# Mutating a minibinder against endonuclease YncB

The target is endonuclease YncB, a thermonuclease-family protein from Azotobacter beijerinckii.

Target sequence: MPSSPITALLLSLATPLGAAAELSCWVIEVADGDSFACLTADHRLERIRLQAIDAPENGQPFGQHARQNLATLLLERPVTVRWEQHDRDGRILGSVWVSPPDCPACGHTLDAGAAQLAAGMAWWLGEQAPQTEQERERYRFEAHEARARGTGLWQDAEPLPPREWRGP

Starting binder: MKKPETLKEFFRMLKKLYFELQRLEKNGAPSEEFEELEEKVDELLDFFEEYLEENEDNEDPTADEEEQKEFILNVLESIRDSLRSR

Every structure and every effect on binding described here comes from computation rather than experiment.

## Around the target's Ile28 and Pro78

Step 1 makes K15N, F19L and S82F in the starting binder, our parent. On helix 1, Lys15 packs on target Ile28 and hydrogen-bonds to its backbone, and Phe19 rests on Ile28 and Glu29. Ser82, on helix 3, grazes target His43. Predicted binding deteriorates sharply. Phe82 packs on His43, but Asn15 hardly reaches Ile28, Leu19 has no steady contact, and binder Phe11 also leaves Ile28. Uncovering that hydrophobic side chain is the likely cost.

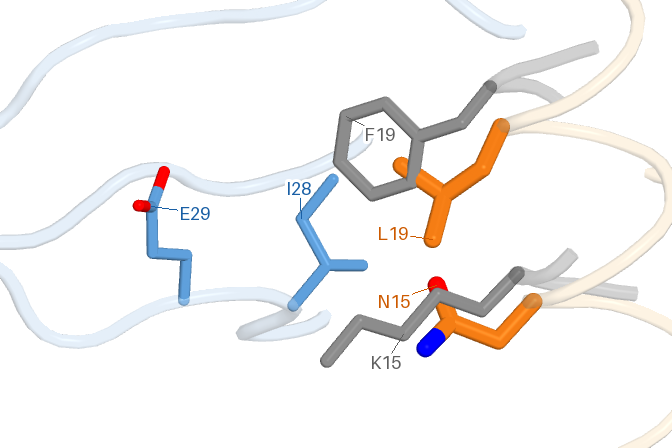
K15N and F19L beside Ile28 and Glu29, with old side chains in gray, new ones in orange and target residues in blue. The close-ups each come from a single predicted structure, whose polar contacts are dashed; the description keeps to bonds found in a majority of the models.

Step 2 combines F19R with Q68M, replacing a helix 3 glutamine that lies against target Pro78. The variant is expected to bind on par with the parent, which stays. Arg19 only brushes Ile28, Met68 moves onto target Trp26, and binder Lys15 trades its backbone hydrogen bond for a salt bridge with target Glu76. Gains and losses may cancel.

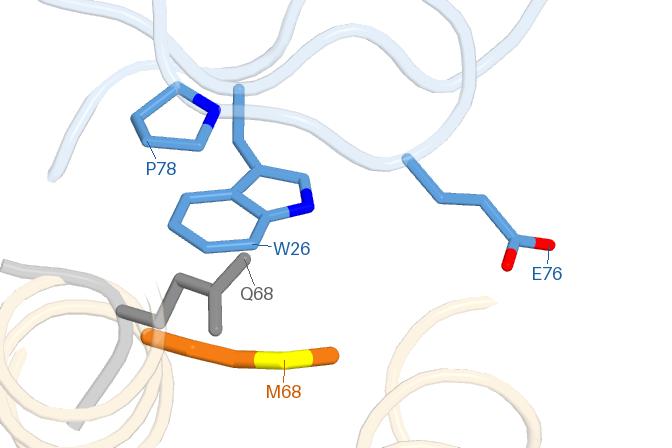
Q68M with target Trp26, Glu76 and Pro78.

Step 3 puts E67R and V75A on helix 3. Glu67 packs on target Pro78 and hydrogen-bonds to His108, while Val75 sits on target Ala41. The computed verdict is strongly detrimental. Arg67 merely skims Gly107 and His108, and Ala75 scarcely reaches Ala41. Both positions lose their packing, so either could be responsible.

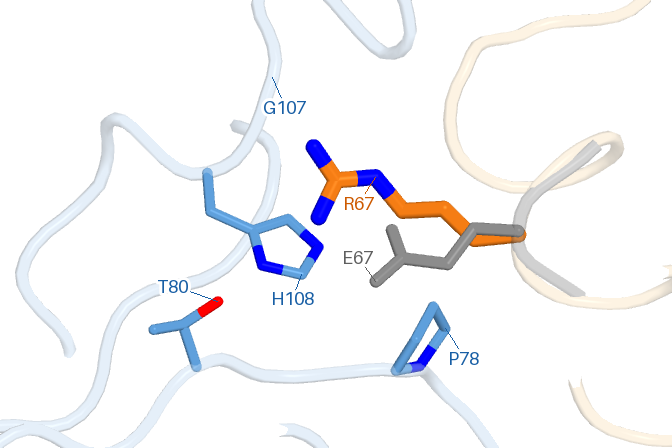
E67R with target Pro78, Thr80, Gly107 and His108.

Step 4 brings Y18I, E67I and I79Q. Tyr18, on helix 1, spans target Ile28, Leu39, His43 and Leu45; Glu67 touches Pro78 and His108, and Ile79, on helix 3, leans on His43. Here modelled binding worsens greatly. Ile18 reaches only Ile28 and Leu39, Ile67 keeps only Pro78, and Gln79 makes no lasting contact. Other contacts shift too, but losing two side chains from His43 is a plausible cause.

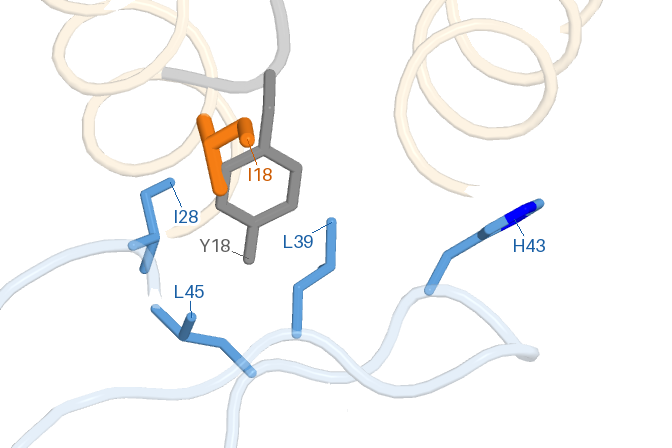
Y18I with target Ile28, Leu39, His43 and Leu45.

## The surface around the target's Trp26

Step 5 introduces F11L, F71Y and S78D. Phe11, on helix 1, covers target Trp26, Ile28 and Glu76. On helix 3, Phe71 contacts target Ser24, Cys25, Trp26, Ala41 and Pro78, while Ser78 packs on target Asp42 and His43, hydrogen-bonding to the former's backbone and to the latter. These mutations are predicted to leave binding much weaker.

Leu11 keeps only Trp26. Tyr71 gains a hydrogen bond to the Cys25 backbone but leaves Trp26, and Asp78 loses the backbone bond to Asp42 while placing one acid beside another. New polar contacts elsewhere apparently cannot make up the difference.

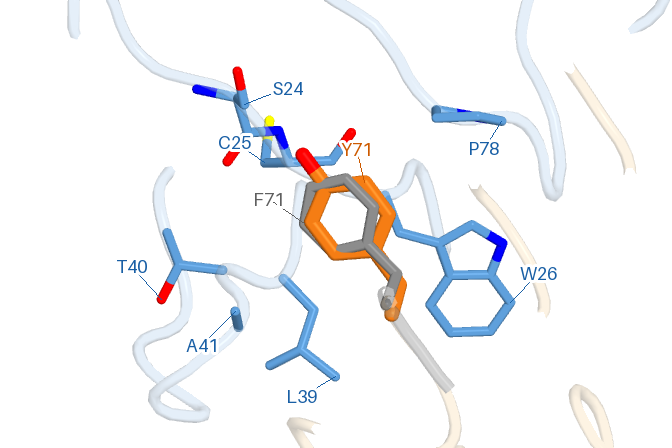
F71Y with target Ser24, Cys25, Trp26, Leu39, Thr40, Ala41 and Pro78.

Step 6 changes the same two phenylalanines that flank target Trp26, with F11Y and F71Q, and adds L21Q at a helix 1 residue just within reach of target His43. Against the parent, the prediction is far worse. Tyr11 keeps its packing and adds a hydrogen bond to the target's Val27 backbone, Gln21 remains marginal, and Gln71 retains only Trp26. Losing the broad ring at 71 seems the simplest explanation, though it is not isolated.

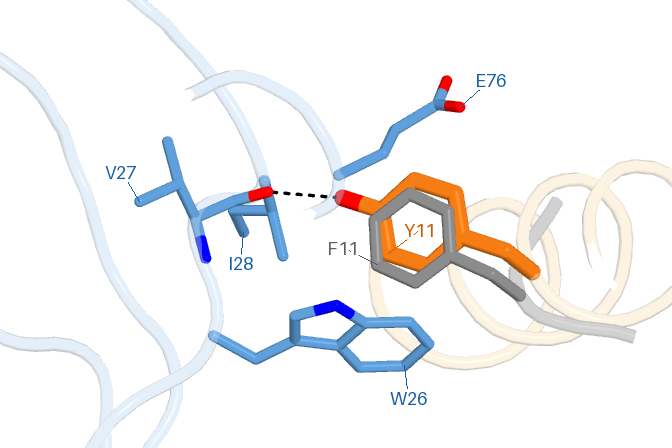
F11Y with target Trp26, Val27, Ile28 and Glu76.

Step 7 combines K15V, Y18F and Q68M. Lys15 holds target Ile28 by packing and a backbone hydrogen bond, Tyr18 spans Ile28, Leu39, His43 and Leu45, and Gln68 touches Pro78. Predicted binding improves, and this becomes the parent.

Val15 still packs on Ile28, and Phe18 keeps all the tyrosine's partners. Met68 lies on target Trp26, joined by binder Glu67, which gives up its bond to His108. Shedding polar groups probably makes this largely hydrophobic surface cheaper to bury, but no single mutation can take the credit.

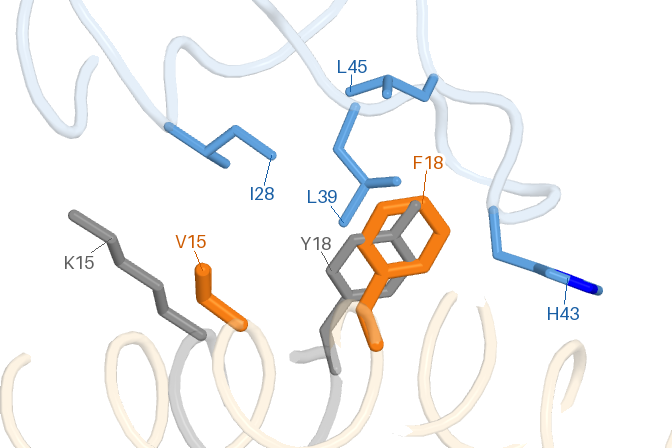
Y18F and K15V with target Ile28, Leu39, His43 and Leu45.

Step 8 pairs F11Y with S82I. Phe11 rests on target Trp26, Ile28 and Glu76, and Ser82 grazes target His43. The variant is expected to be far inferior to the parent. Tyr11 again bonds to the Val27 backbone but now loses Ile28. Ile82 packs on His43, while binder Ser78 and Ile79 stop doing so. As with Phe82 in step 1, added bulk may displace existing contacts, although the tyrosine is equally suspect.

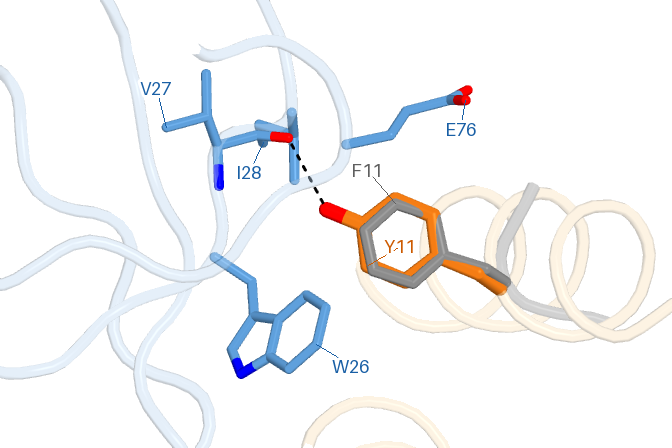
F11Y in the step 7 design, with target Trp26, Val27, Ile28 and Glu76.

## The rim and the helix 1 face

Step 9 makes K8L, D46E and A63P. Lys8, on helix 1, only brushes target Glu76; Asp46 on helix 2 and Ala63 on helix 3 have no steady contact. The computed effect is inconsequential, so the parent stays. Leu8 packs on Glu76 and Pro63 on target Ala105, while Glu46 remains clear of the target. Such peripheral packing seems to add little.

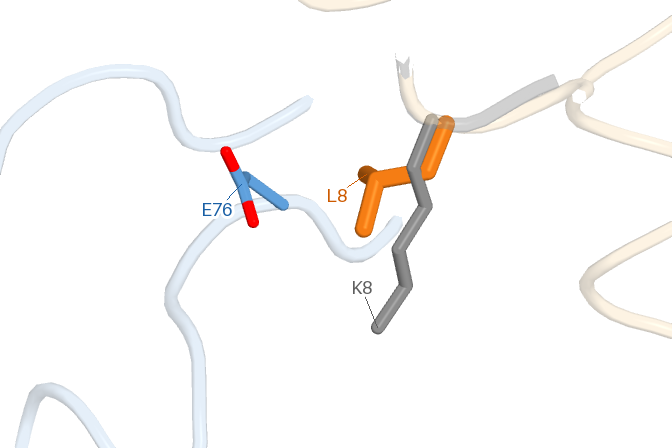
K8L beside target Glu76.

Step 10 tries F18L, F19Y and S78D. Phe18 covers target Ile28, Leu39, His43 and Leu45, Phe19 touches Ile28, and Ser78 packs on Asp42 and His43, hydrogen-bonding to the histidine. Modelled binding worsens markedly. Tyr19 adds Leu45, but Leu18 loses both Ile28 and Leu45, and Asp78 scarcely touches Ala41 and His43. Leucine may be too compact for this patch, and the aspartate may be repelled by target Asp42.

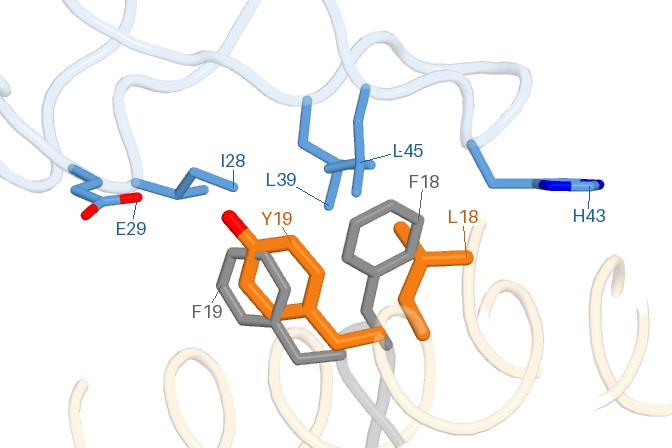
F18L and F19Y with target Ile28, Glu29, Leu39, His43 and Leu45.

Step 11 makes F10Y and D64E. Phe10, on helix 1, has no steady target contact, and Asp64, on helix 3, just reaches target Trp26 and Pro104. The pair is predicted to tighten binding and is carried forward into the new parent. Glu64 forms a salt bridge with target Arg77 and packs on Pro78, presumably helped by its extra methylene. Tyr10 stays off the target, which points toward Glu64, though an indirect contribution is possible.

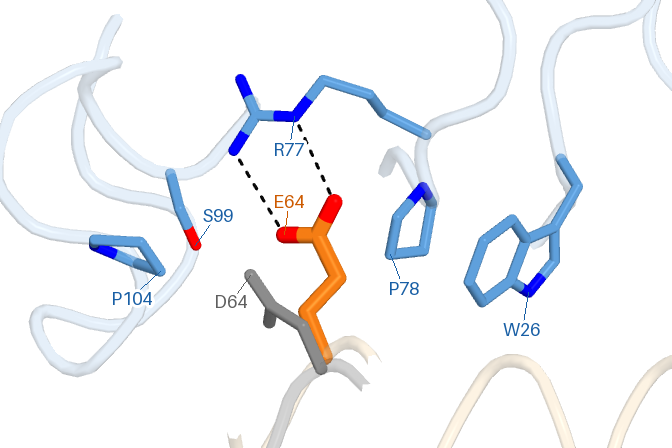
D64E with target Trp26, Arg77, Pro78, Ser99 and Pro104.

Step 12 combines F19R and L21F, where Phe19 packs on target Ile28 and Leu21 skims target His43. The prediction comes out equivalent, and the parent is kept. Arg19 forms a salt bridge with target Glu29, and Phe21 packs on His43. Together with step 2, this suggests that position 19 can give up its ring for a long basic side chain.

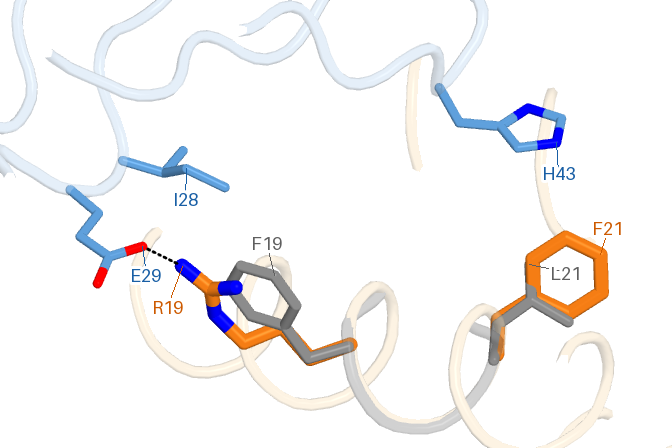
F19R and L21F with target Ile28, Glu29 and His43.

Step 13 makes K8A and V15Y. In this parent Lys8 has a salt bridge to target Glu76, and Val15 packs on Ile28. Predicted binding falls steeply. Ala8 loses the bridge, while Tyr15 still touches Ile28. Lysine was replaceable in step 9, so the bulky tyrosine is a suspect, but that earlier parent had no bridge there to lose.

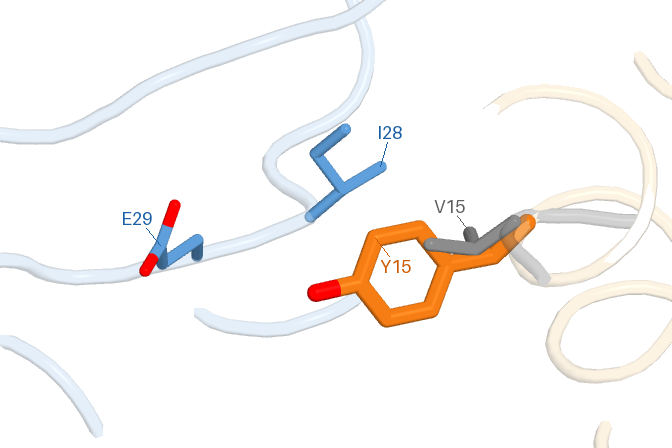
V15Y with target Ile28 and Glu29.

## Helix 3, the periphery and the target's His43 loop

Step 14 introduces F71K and I79L. Phe71 now lies across target Trp26, Leu39, Thr40 and Ala41, and Ile79 against His43. The variant is expected to be much poorer than the parent. No reliable pose emerges, so its contacts cannot be read. Burying a charge in place of the central ring would plausibly cost more than exchanging isoleucine for leucine.

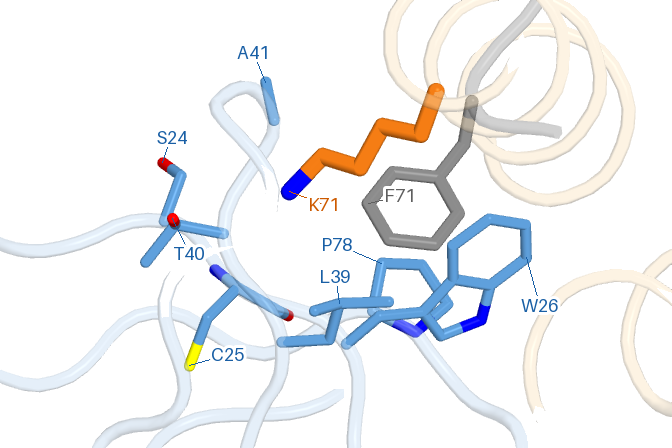
F71K with target Ser24, Cys25, Trp26, Leu39, Thr40, Ala41 and Pro78.

Step 15 makes L7P on helix 1, S31D on helix 2 and E56K in a loop, none of these positions being in steady contact with the target. The computed verdict is neutral, and the parent stays. The replacements also remain off the interface, which probably explains why even a proline and a charge reversal are tolerated.

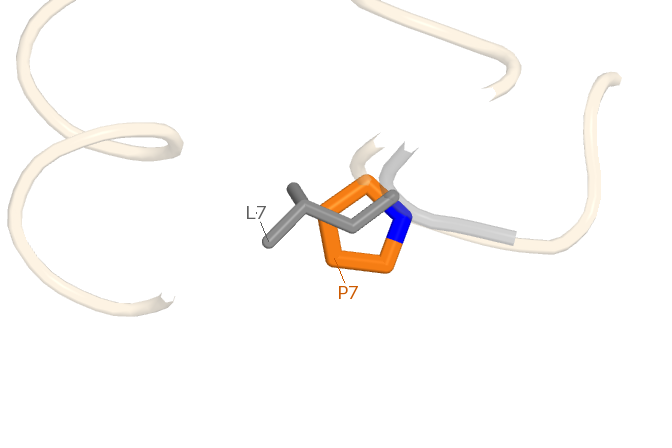
L7P, with no target residue near enough to draw.

Step 16 combines V15W, M68I and S78R. Val15 sits on target Ile28, Met68 on Trp26, and Ser78 against Asp42 and His43, with its hydrogen bond to the histidine. Modelled binding worsens severely. The pose is too uncertain to assign contacts. Tryptophan and arginine may crowd sites that held small residues, and branched isoleucine may lack methionine's reach.

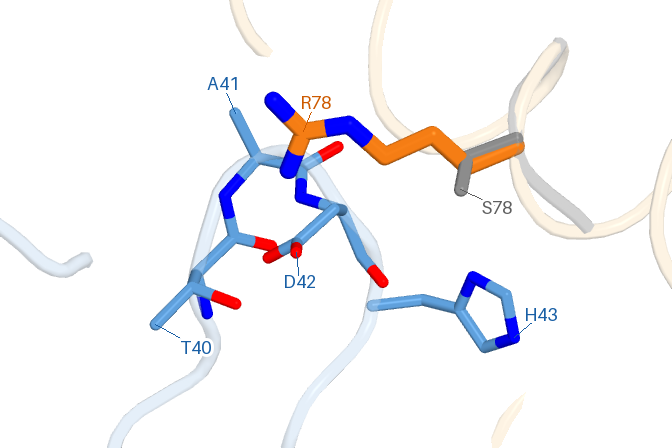
S78R, laid onto the parent's pose, with target Thr40, Ala41, Asp42 and His43.

Step 17 makes R12K and F18Q on helix 1. Arg12 packs on target Glu76 and forms a salt bridge with it; Phe18 contacts target Leu39, His43 and Leu45. Binding is predicted to be weaker, and the parent stands. Lys12 hardly reaches Glu76. Gln18 keeps the ring's partners and adds a hydrogen bond to the His43 backbone, so the loss may come from the broken bridge, from an amide against leucines, or both.

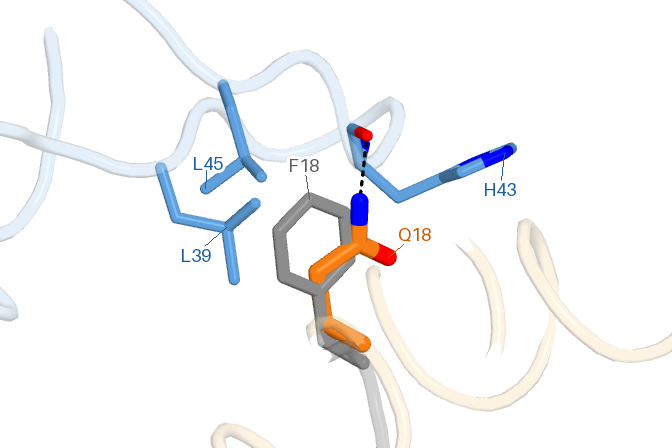
F18Q with target Leu39, His43 and Leu45.

## What the target wants

The best design is that of step 11, carrying F10Y, K15V, Y18F, D64E and Q68M. Its modelled interface is confident, and it is predicted to bind far better than the start.

Final binder: MKKPETLKEYFRMLVKLFFELQRLEKNGAPSEEFEELEEKVDELLDFFEEYLEENEDNEDPTAEEEEMKEFILNVLESIRDSLRSR

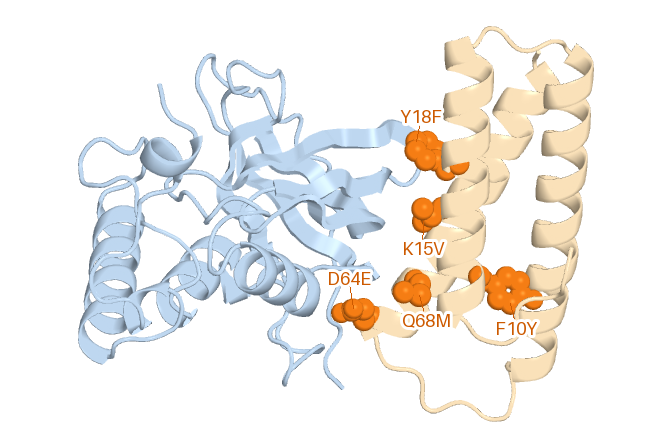
The final complex, with the target pale blue, the binder pale orange and side chains that differ from the start as orange spheres.

The predictions favor hydrophobic cover from helices 1 and 3 over the target's strand residues Trp26, Ile28, Leu39 and Leu45, although mutations always came in groups, so individual preferences are inferred. Phenylalanine suits binder positions 11, 18 and 71. Around those rings, compact Val15 sits on Ile28, flexible Met68 on Trp26, and Val75 and Ile79 by Ala41 and His43, with small Ser78 hydrogen-bonding to His43.

Charges are favored at the rim: binder Lys8 and Arg12 toward target Glu76, and Glu64 toward Arg77, with Glu67 packing on Trp26 and Pro78. Position 19 appears to accept phenylalanine or arginine.

The predictions argue against smaller or more polar replacements for the three central rings, large aromatics at 15, charge at 78 and bulk at 82. An added hydrogen bond is no guarantee of improvement here, and several variants that gain one while losing packing are predicted to bind much less well.